# Fitting a nanobody to a bacterial HTH AsnC-type protein

How does a binder grip a surface where oily side chains sit among charged ones? Covering leucine or phenylalanine is usually favorable, but covering glutamate or arginine strips away water that needs replacing with a polar partner. That is the problem at this largely helical site on a bacterial HTH AsnC-type domain-containing protein.

The target sequence: MYQIDKLDKEIVNLLMKDGRLSAAFIARTIRGVSERAVRYRIDRMVEAGVIRISAIVNPKSIGFNVVADVMLEVEADSLQDVAHRMALYECVSYVAYAIGDTDLSVQVIARDNNEVYRFVIEVIGKTPGVRKTSTMIVPQVLKDVYQWHIPTASFRYDMPEDRSS

The starting nanobody: QVQLVESGGGLVQAGGSLRLSCAASGFTSSNYVAHWYRQAPGKEREWVAAINSRGDLTHYADSVKGRFTISRDNAKNTVYLQMNSLKPEDTAVYYCNVLGFFSSPEGGDYWGQGTQVTVSA

This is the structural model for those sequences.
Amino acid sequence: MYQIDKLDKEIVNLLMKDGRLSAAFIARTIRGVSERAVRYRIDRMVEAGVIRISAIVNPKSIGFNVVADVMLEVEADSLQDVAHRMALYECVSYVAYAIGDTDLSVQVIARDNNEVYRFVIEVIGKTPGVRKTSTMIVPQVLKDVYQWHIPTASFRYDMPEDRSS
Amino acid sequence: QVQLVESGGGLVQAGGSLRLSCAASGFTSSNYVAHWYRQAPGKEREWVAAINSRGDLTHYADSVKGRFTISRDNAKNTVYLQMNSLKPEDTAVYYCNVLGFFSSPEGGDYWGQGTQVTVSA
């Protein structure tokens, strides 16, 4: 398990705002740390798989106006096959195994409601092993996975005390 | 008009190899997921392999994993299935399947006519 510390958190939170920030800029912003130290920590976190630096697309800005969450009930012996097949489609932005009343959670991003409907009926529903689908149109995403910040509680060594830290 | 045409089937001895081709025409782009299915006499059709539109993600049925390789050449709009270490249990009609949802004005579920593969003991 990677031991993330206070400096790592500050670097990551800056990179989450703008992944193109230079190590020099980050060092000047945090203060009390060299550019070389920042670069080393970024490289270490990337190599260890703690972070990935990439572009985030806003689908609505390029005409993909509809988000739908599709919950699947899947035959037990087909679960891995169905999950991997769903992950092959470009319109599928998320596939996860689920525990509970549904077996898979699939998110679809499409240009309009007709595309969602056709994909759910003609692709998901016709996939061998899929017993049932439940589709929810998501009219607005208020917070997405790339907006998650590392919680303060996960770095309790960094938590301030009322009279010190 | 959208068409899928399989070729490359035939008779081969166990342990041998065959390469199937699926030539796709009439699609407006190569933005589709392609599948291979097979159906043995008296049995239900079963899924074999799939490949995404870019060709960089694949998935296989357990019965063929490690022996079969799906690939595609988007410049030729052709999907391939390389079948190695063939077994008599692989004997079937092999079908190419494409859902034309994103690459065809009509959409739809497209199937080829199939190509026979026979593996002798």

Residues are numbered sequentially along each chain, not by an antibody scheme. All structures and outcomes here are computed predictions about the interface, not measurements. Each step makes an edit to the template, the best design so far, and is judged against it.

## 1. Asparagine in place of Ser29

The binder's Ser29, in CDR1, has no steady contact with the target. What is the predicted effect on binding of asparagine here?

Result: Neutral, and the template stays. Asn29 finds no lasting partner either, so the exchange of small polar residues probably goes unnoticed at the interface.

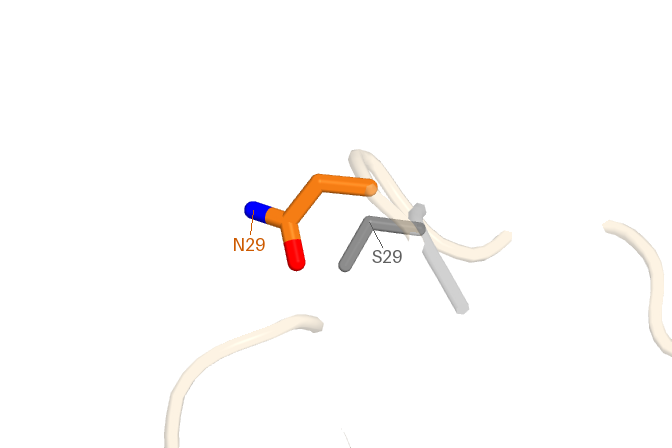
Asparagine in place of Ser29, with no target residue near enough to draw; close-ups show old side chains in gray, new ones in orange and target residues in blue. Only one of the repeated predictions is pictured each time, with dashes for its possible hydrogen bonds; the text goes by what most predictions agree on, which may be fewer bonds.

## 2. Valine in place of Asn52

Asn52, in CDR2, rests against the target's Leu88. Give me a call on valine: keep, cut, or indifferent?

Result: Cut; predicted binding worsens sharply. The variant cannot be placed on the target with confidence. A hydrophobic neighbor might seem to suit leucine, but valine branches close to the backbone and lacks the amide, which may help shape this loop.

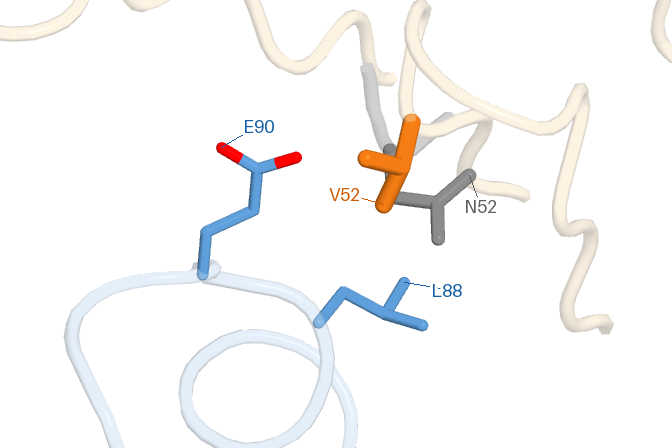
Valine in place of Asn52, with target Leu88 and Glu90.

## 3. Arginine in place of Ser53

Ser53, in CDR2, forms a hydrogen bond with the target's Glu90. Does the arginine variant gain or lose predicted affinity?

Result: It loses a great deal, and no reliable binding pose emerges. Opposite charges pair well only when geometry allows, and arginine may be too long for this spot.

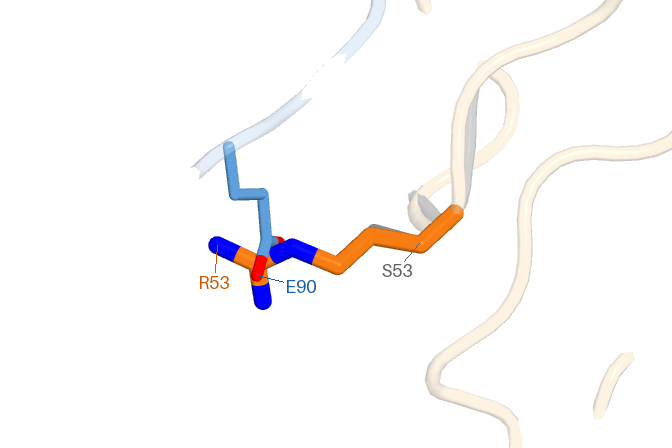
Arginine in place of Ser53, laid onto the template's pose, with target Glu90.

## 4. Tyrosine in place of His59

His59, in CDR2, lies against the target's Asp81 and His84 and hydrogen-bonds to Asp81. Does tyrosine push predicted affinity up or down?

Result: Neither direction, it seems, so histidine stays. Tyr59 touches both residues and hydrogen-bonds to His84 instead. One flat, polar ring apparently substitutes for another.

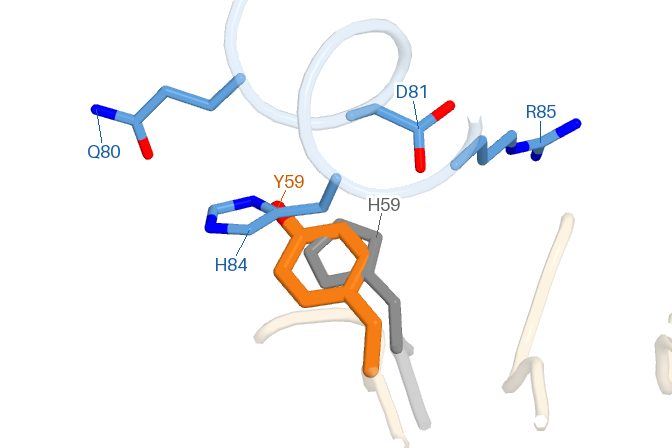
Tyrosine in place of His59, with target Gln80, Asp81, His84 and Arg85.

## 5. Phenylalanine in place of Ala50

Ala50, in CDR2, only grazes the target's Leu88. What effect on binding do you expect from phenylalanine?

Result: Strongly negative in the prediction, with no trustworthy placement of the binder. A light contact need not mean spare room, and the ring probably crowds the surface around Leu88.

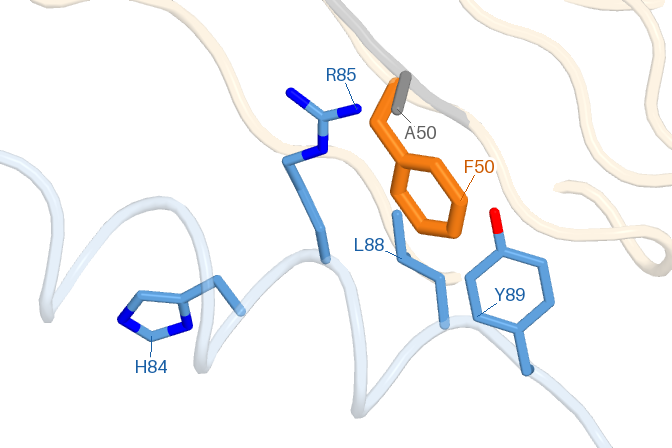
Phenylalanine in place of Ala50, laid onto the template's pose, with target His84, Arg85, Leu88 and Tyr89.

## 6. Aspartate in place of Phe101

Phe101, in CDR3, leans on the target's Glu115 and Phe119. Is aspartate here a keep, a cut, or a matter of indifference?

Result: Keep; predicted binding improves, and Asp101 joins the template. It makes no steady target contact, so its contacts do not explain the gain. Perhaps CDR3 settles better with a water-loving residue here than with a ring pressed against the target.

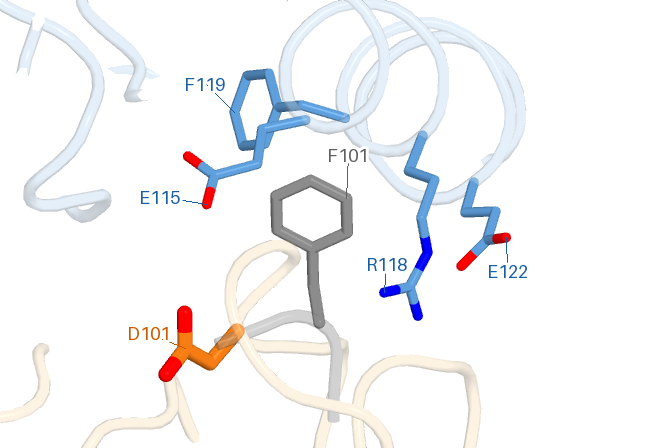
Aspartate in place of Phe101, with target Glu115, Arg118, Phe119 and Glu122.

## 7. Alanine in place of Gly107

Gly107, in CDR3, brushes the target's Arg118 and Glu122. With a methyl group added, is affinity predicted to be gained or lost?

Result: It is lost, by a wide margin, and the modelled pose becomes uncertain. Glycine permits backbone angles that strain other residues, and the loop may depend on that freedom.

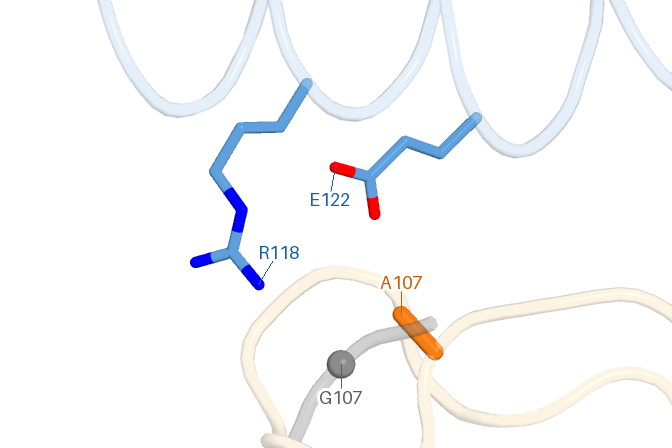
Alanine in place of Gly107, with target Arg118 and Glu122.

## 8. Valine in place of Leu99

Leu99, in CDR3, sits against the target's Val123. Which way does the shorter valine move predicted affinity?

Result: Up, and Val99 enters the template. It contacts the target's Tyr89 instead, while the binder's Phe102 gains a contact with Glu122 and its Ser103 gains one with Arg111. A side chain that branches nearer the backbone seems to let the loop reseat itself, with benefits beyond the edited position.

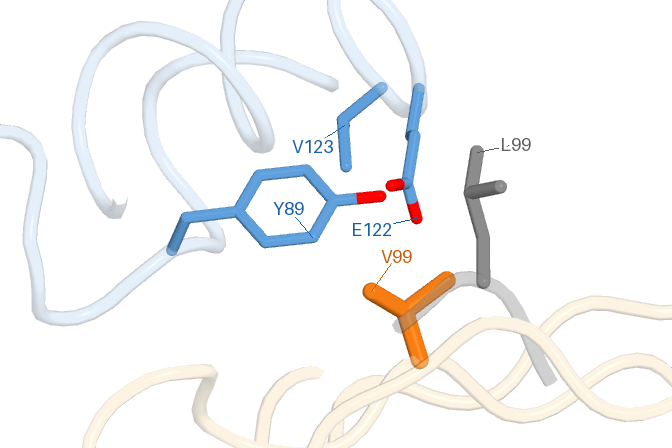
Valine in place of Leu99, with target Tyr89, Glu122 and Val123.

## 9. Methionine in place of Val33

Val33, in CDR1, nestles against the target's Leu88 and Tyr89. How is methionine predicted to affect binding?

Result: Negatively, and severely so. No dependable pose is found. Both side chains are hydrophobic, which points to shape: the longer methionine probably overfills a space that suits compact valine.

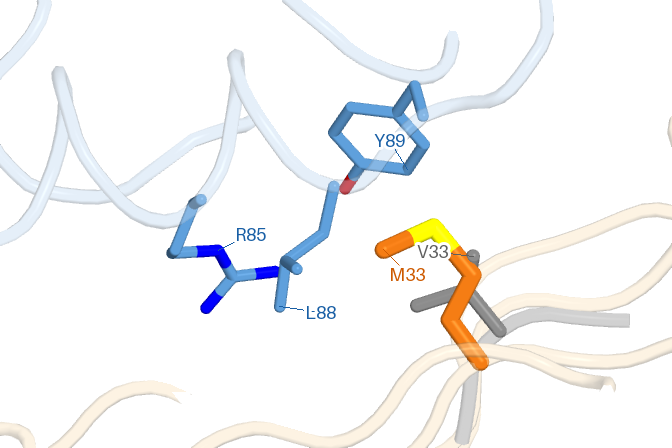
Methionine in place of Val33, with target Arg85, Leu88 and Tyr89.

## 10. Isoleucine in place of His59

The template's His59 still touches the target's Asp81 and His84, with a hydrogen bond to Asp81. What is your call on isoleucine: keep, cut, or indifferent?

Result: Cut; predicted binding is much worse. Ile59 touches the target's His84, Arg85 and Leu88, but leaves Asp81 and forms no hydrogen bond. Since tyrosine is tolerated, this position appears to need a flat ring, a polar partner for the helix, or both.

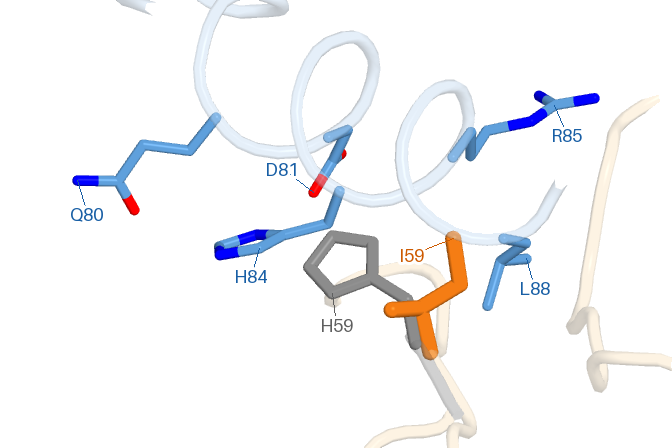
Isoleucine in place of His59, with target Gln80, Asp81, His84, Arg85 and Leu88.

## 11. Leucine in place of Gly107

In the current template, Gly107 just skims the target's Arg118. Can you tell me whether the leucine variant gains or loses predicted affinity?

Result: It loses heavily. Leu107 does settle against Arg118, and the binder's Val99 reaches Val123. But the binder's Phe102 leaves the target's Arg118, Glu122 and Val123 for Cys91 and Val108. As alanine also fares badly, even a small side chain here probably disturbs the loop.

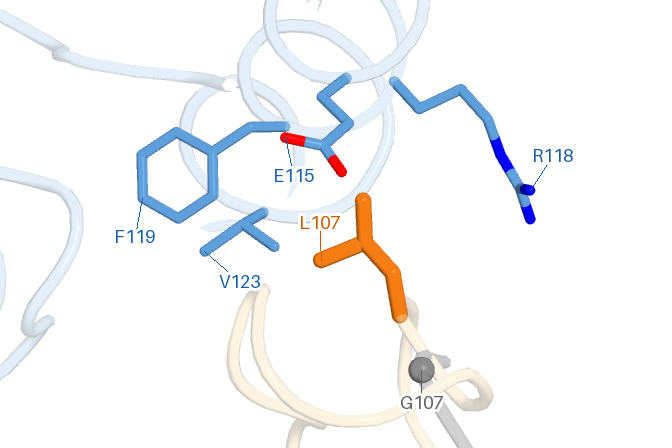
Leucine in place of Gly107, with target Glu115, Arg118, Phe119 and Val123.

## 12. Glycine in place of Ser53

Ser53 still offers its hydrogen bond to the target's Glu90. In your opinion, does glycine send predicted affinity up or down?

Result: Neither, and serine remains. Gly53 has no steady contact, but the binder's Asn31 now hydrogen-bonds to Glu90, which may compensate. Set beside the arginine edit, this suggests that small size matters more here than the hydroxyl.

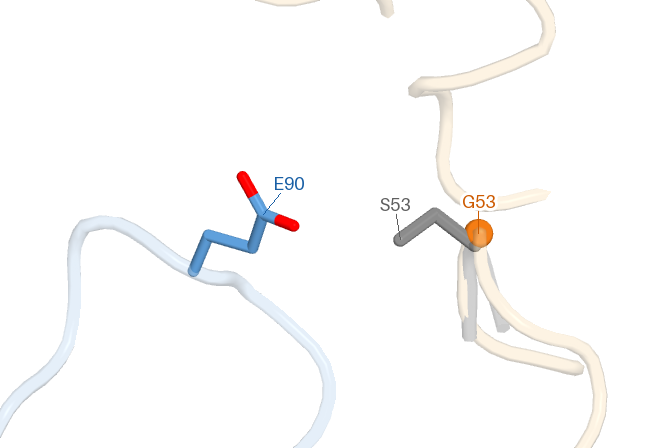
Glycine in place of Ser53, with target Glu90.

## 13. Leucine in place of Ile51

Ile51, in CDR2, makes only glancing contact with the target's Leu88. What is your prediction for leucine's effect on binding?

Result: Neutral as computed, leaving the template unchanged. Leu51 is just as marginal a neighbor of Leu88. This position usually points into a nanobody's core, where either isomer may serve.

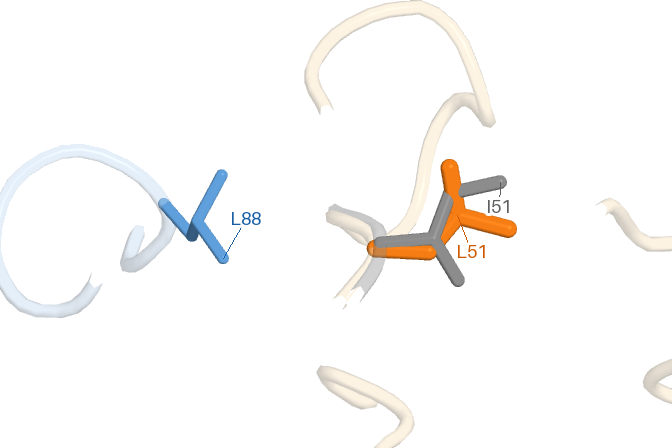
Leucine in place of Ile51, with target Leu88.

## 14. Isoleucine in place of Val99

The template's Val99 lies against the target's Tyr89. Would you keep isoleucine here, cut it, or be indifferent?

Result: Indifferent; predicted binding is flat, and valine stays. Ile99 preserves the contact with Tyr89. Isoleucine is as large as the original leucine but branches like valine, so branching probably matters more than volume.

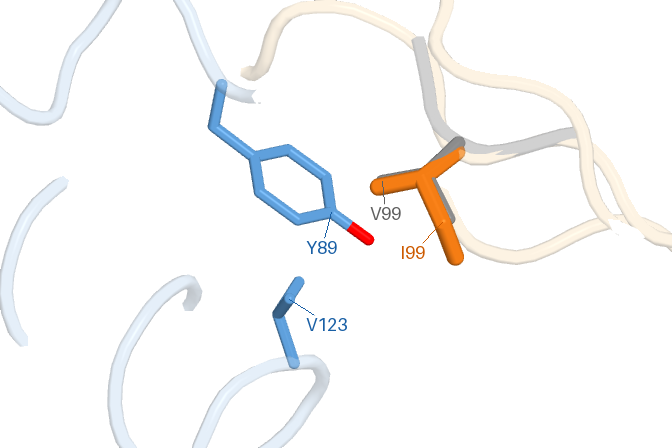
Isoleucine in place of Val99, with target Tyr89 and Val123.

## 15. Arginine in place of Phe102

Phe102, in CDR3, spans the target's Arg118, Phe119, Glu122 and Val123. Relative to the template, should the arginine variant gain or lose affinity?

Result: It loses a large amount of predicted affinity. Arg102 holds no steady contact, despite the glutamates in this region. The ring likely covers Phe119, Val123 and the carbon stems of their charged neighbors, a job for which a flexible cation is poorly suited.

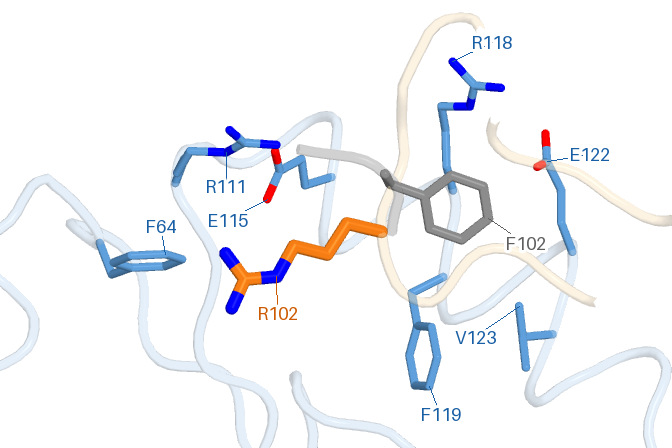
Arginine in place of Phe102, with target residues including Glu115, Arg118, Phe119, Glu122 and Val123.

## 16. Valine in place of Asp109

Asp109, in CDR3, makes faint contact with the target's Lys126. Does valine take predicted affinity up or down?

Result: Up, and Val109 is carried forward. It rests against the target's Glu122, while in CDR2 the binder's Arg54 gains a salt bridge to Glu90. Removing a negative charge near Glu122 may ease repulsion and allow a closer fit, though the share owed to each change in contact is unclear.

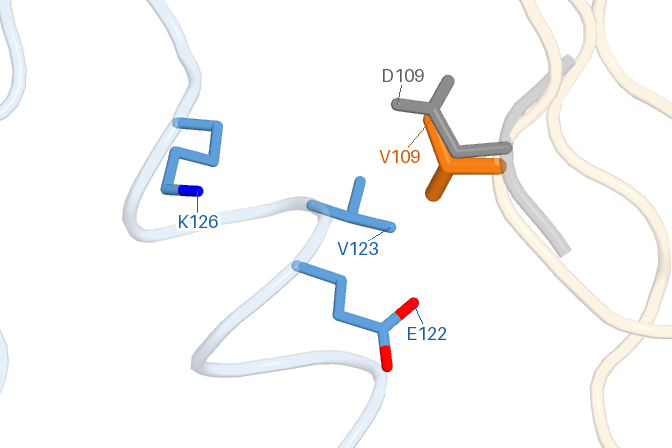
Valine in place of Asp109, with target Glu122, Val123 and Lys126.

## What this target wants from a binder

The best design overall carries valine in place of Leu99, aspartate in place of Phe101 and valine in place of Asp109, all in CDR3. Its interface is modelled with confidence, and it is predicted to bind far better than the starting nanobody.

The final sequence: QVQLVESGGGLVQAGGSLRLSCAASGFTSSNYVAHWYRQAPGKEREWVAAINSRGDLTHYADSVKGRFTISRDNAKNTVYLQMNSLKPEDTAVYYCNVVGDFSSPEGGVYWGQGTQVTVSA

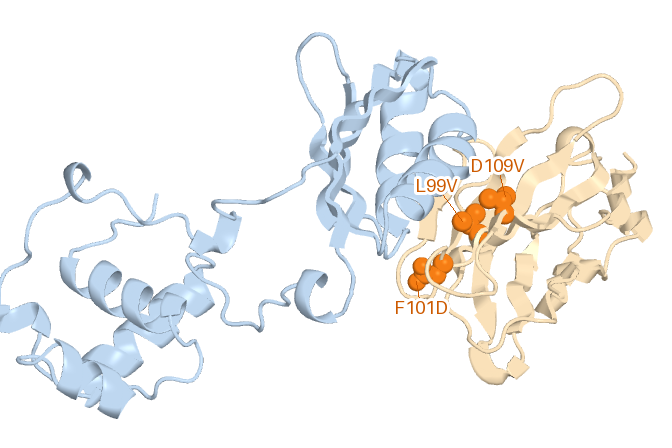
The final complex, with the target in pale blue, the binder in pale orange and the side chains that differ from the start as orange spheres.

Around the target's Leu88 and Tyr89, the predictions favor compact side chains: the binder's Val33, Ala50 and Asn52, with valine or isoleucine at 99. The binder's His35 adds a hydrogen bond to Tyr89.

Along the neighboring helix, they favor a polar ring at binder position 59, histidine or tyrosine, facing the target's Asp81 and His84. In the framework, Trp47 lies against the target's Asp81 and Arg85, and Tyr37 hydrogen-bonds to Arg85, though neither is tested by an edit. Near the target's Glu90, a small residue suits binder position 53, while Arg54 supplies the opposite charge.

In CDR3, the predictions favor the ring of Phe102 across the target's helix from Glu115 to Val123, with Ser103 beside the target's Arg111. Aspartate is preferred to phenylalanine at 101, glycine suits 107, and valine at 109 makes a better neighbor for the target's Glu122 than aspartate does.

They disfavor added bulk at binder positions 33, 50, 53 and 107, and branched aliphatic replacements at 52 and 59. Arginine at 53 or 102 also fares poorly despite nearby acids, which suggests that a side chain must fit before its charge can help.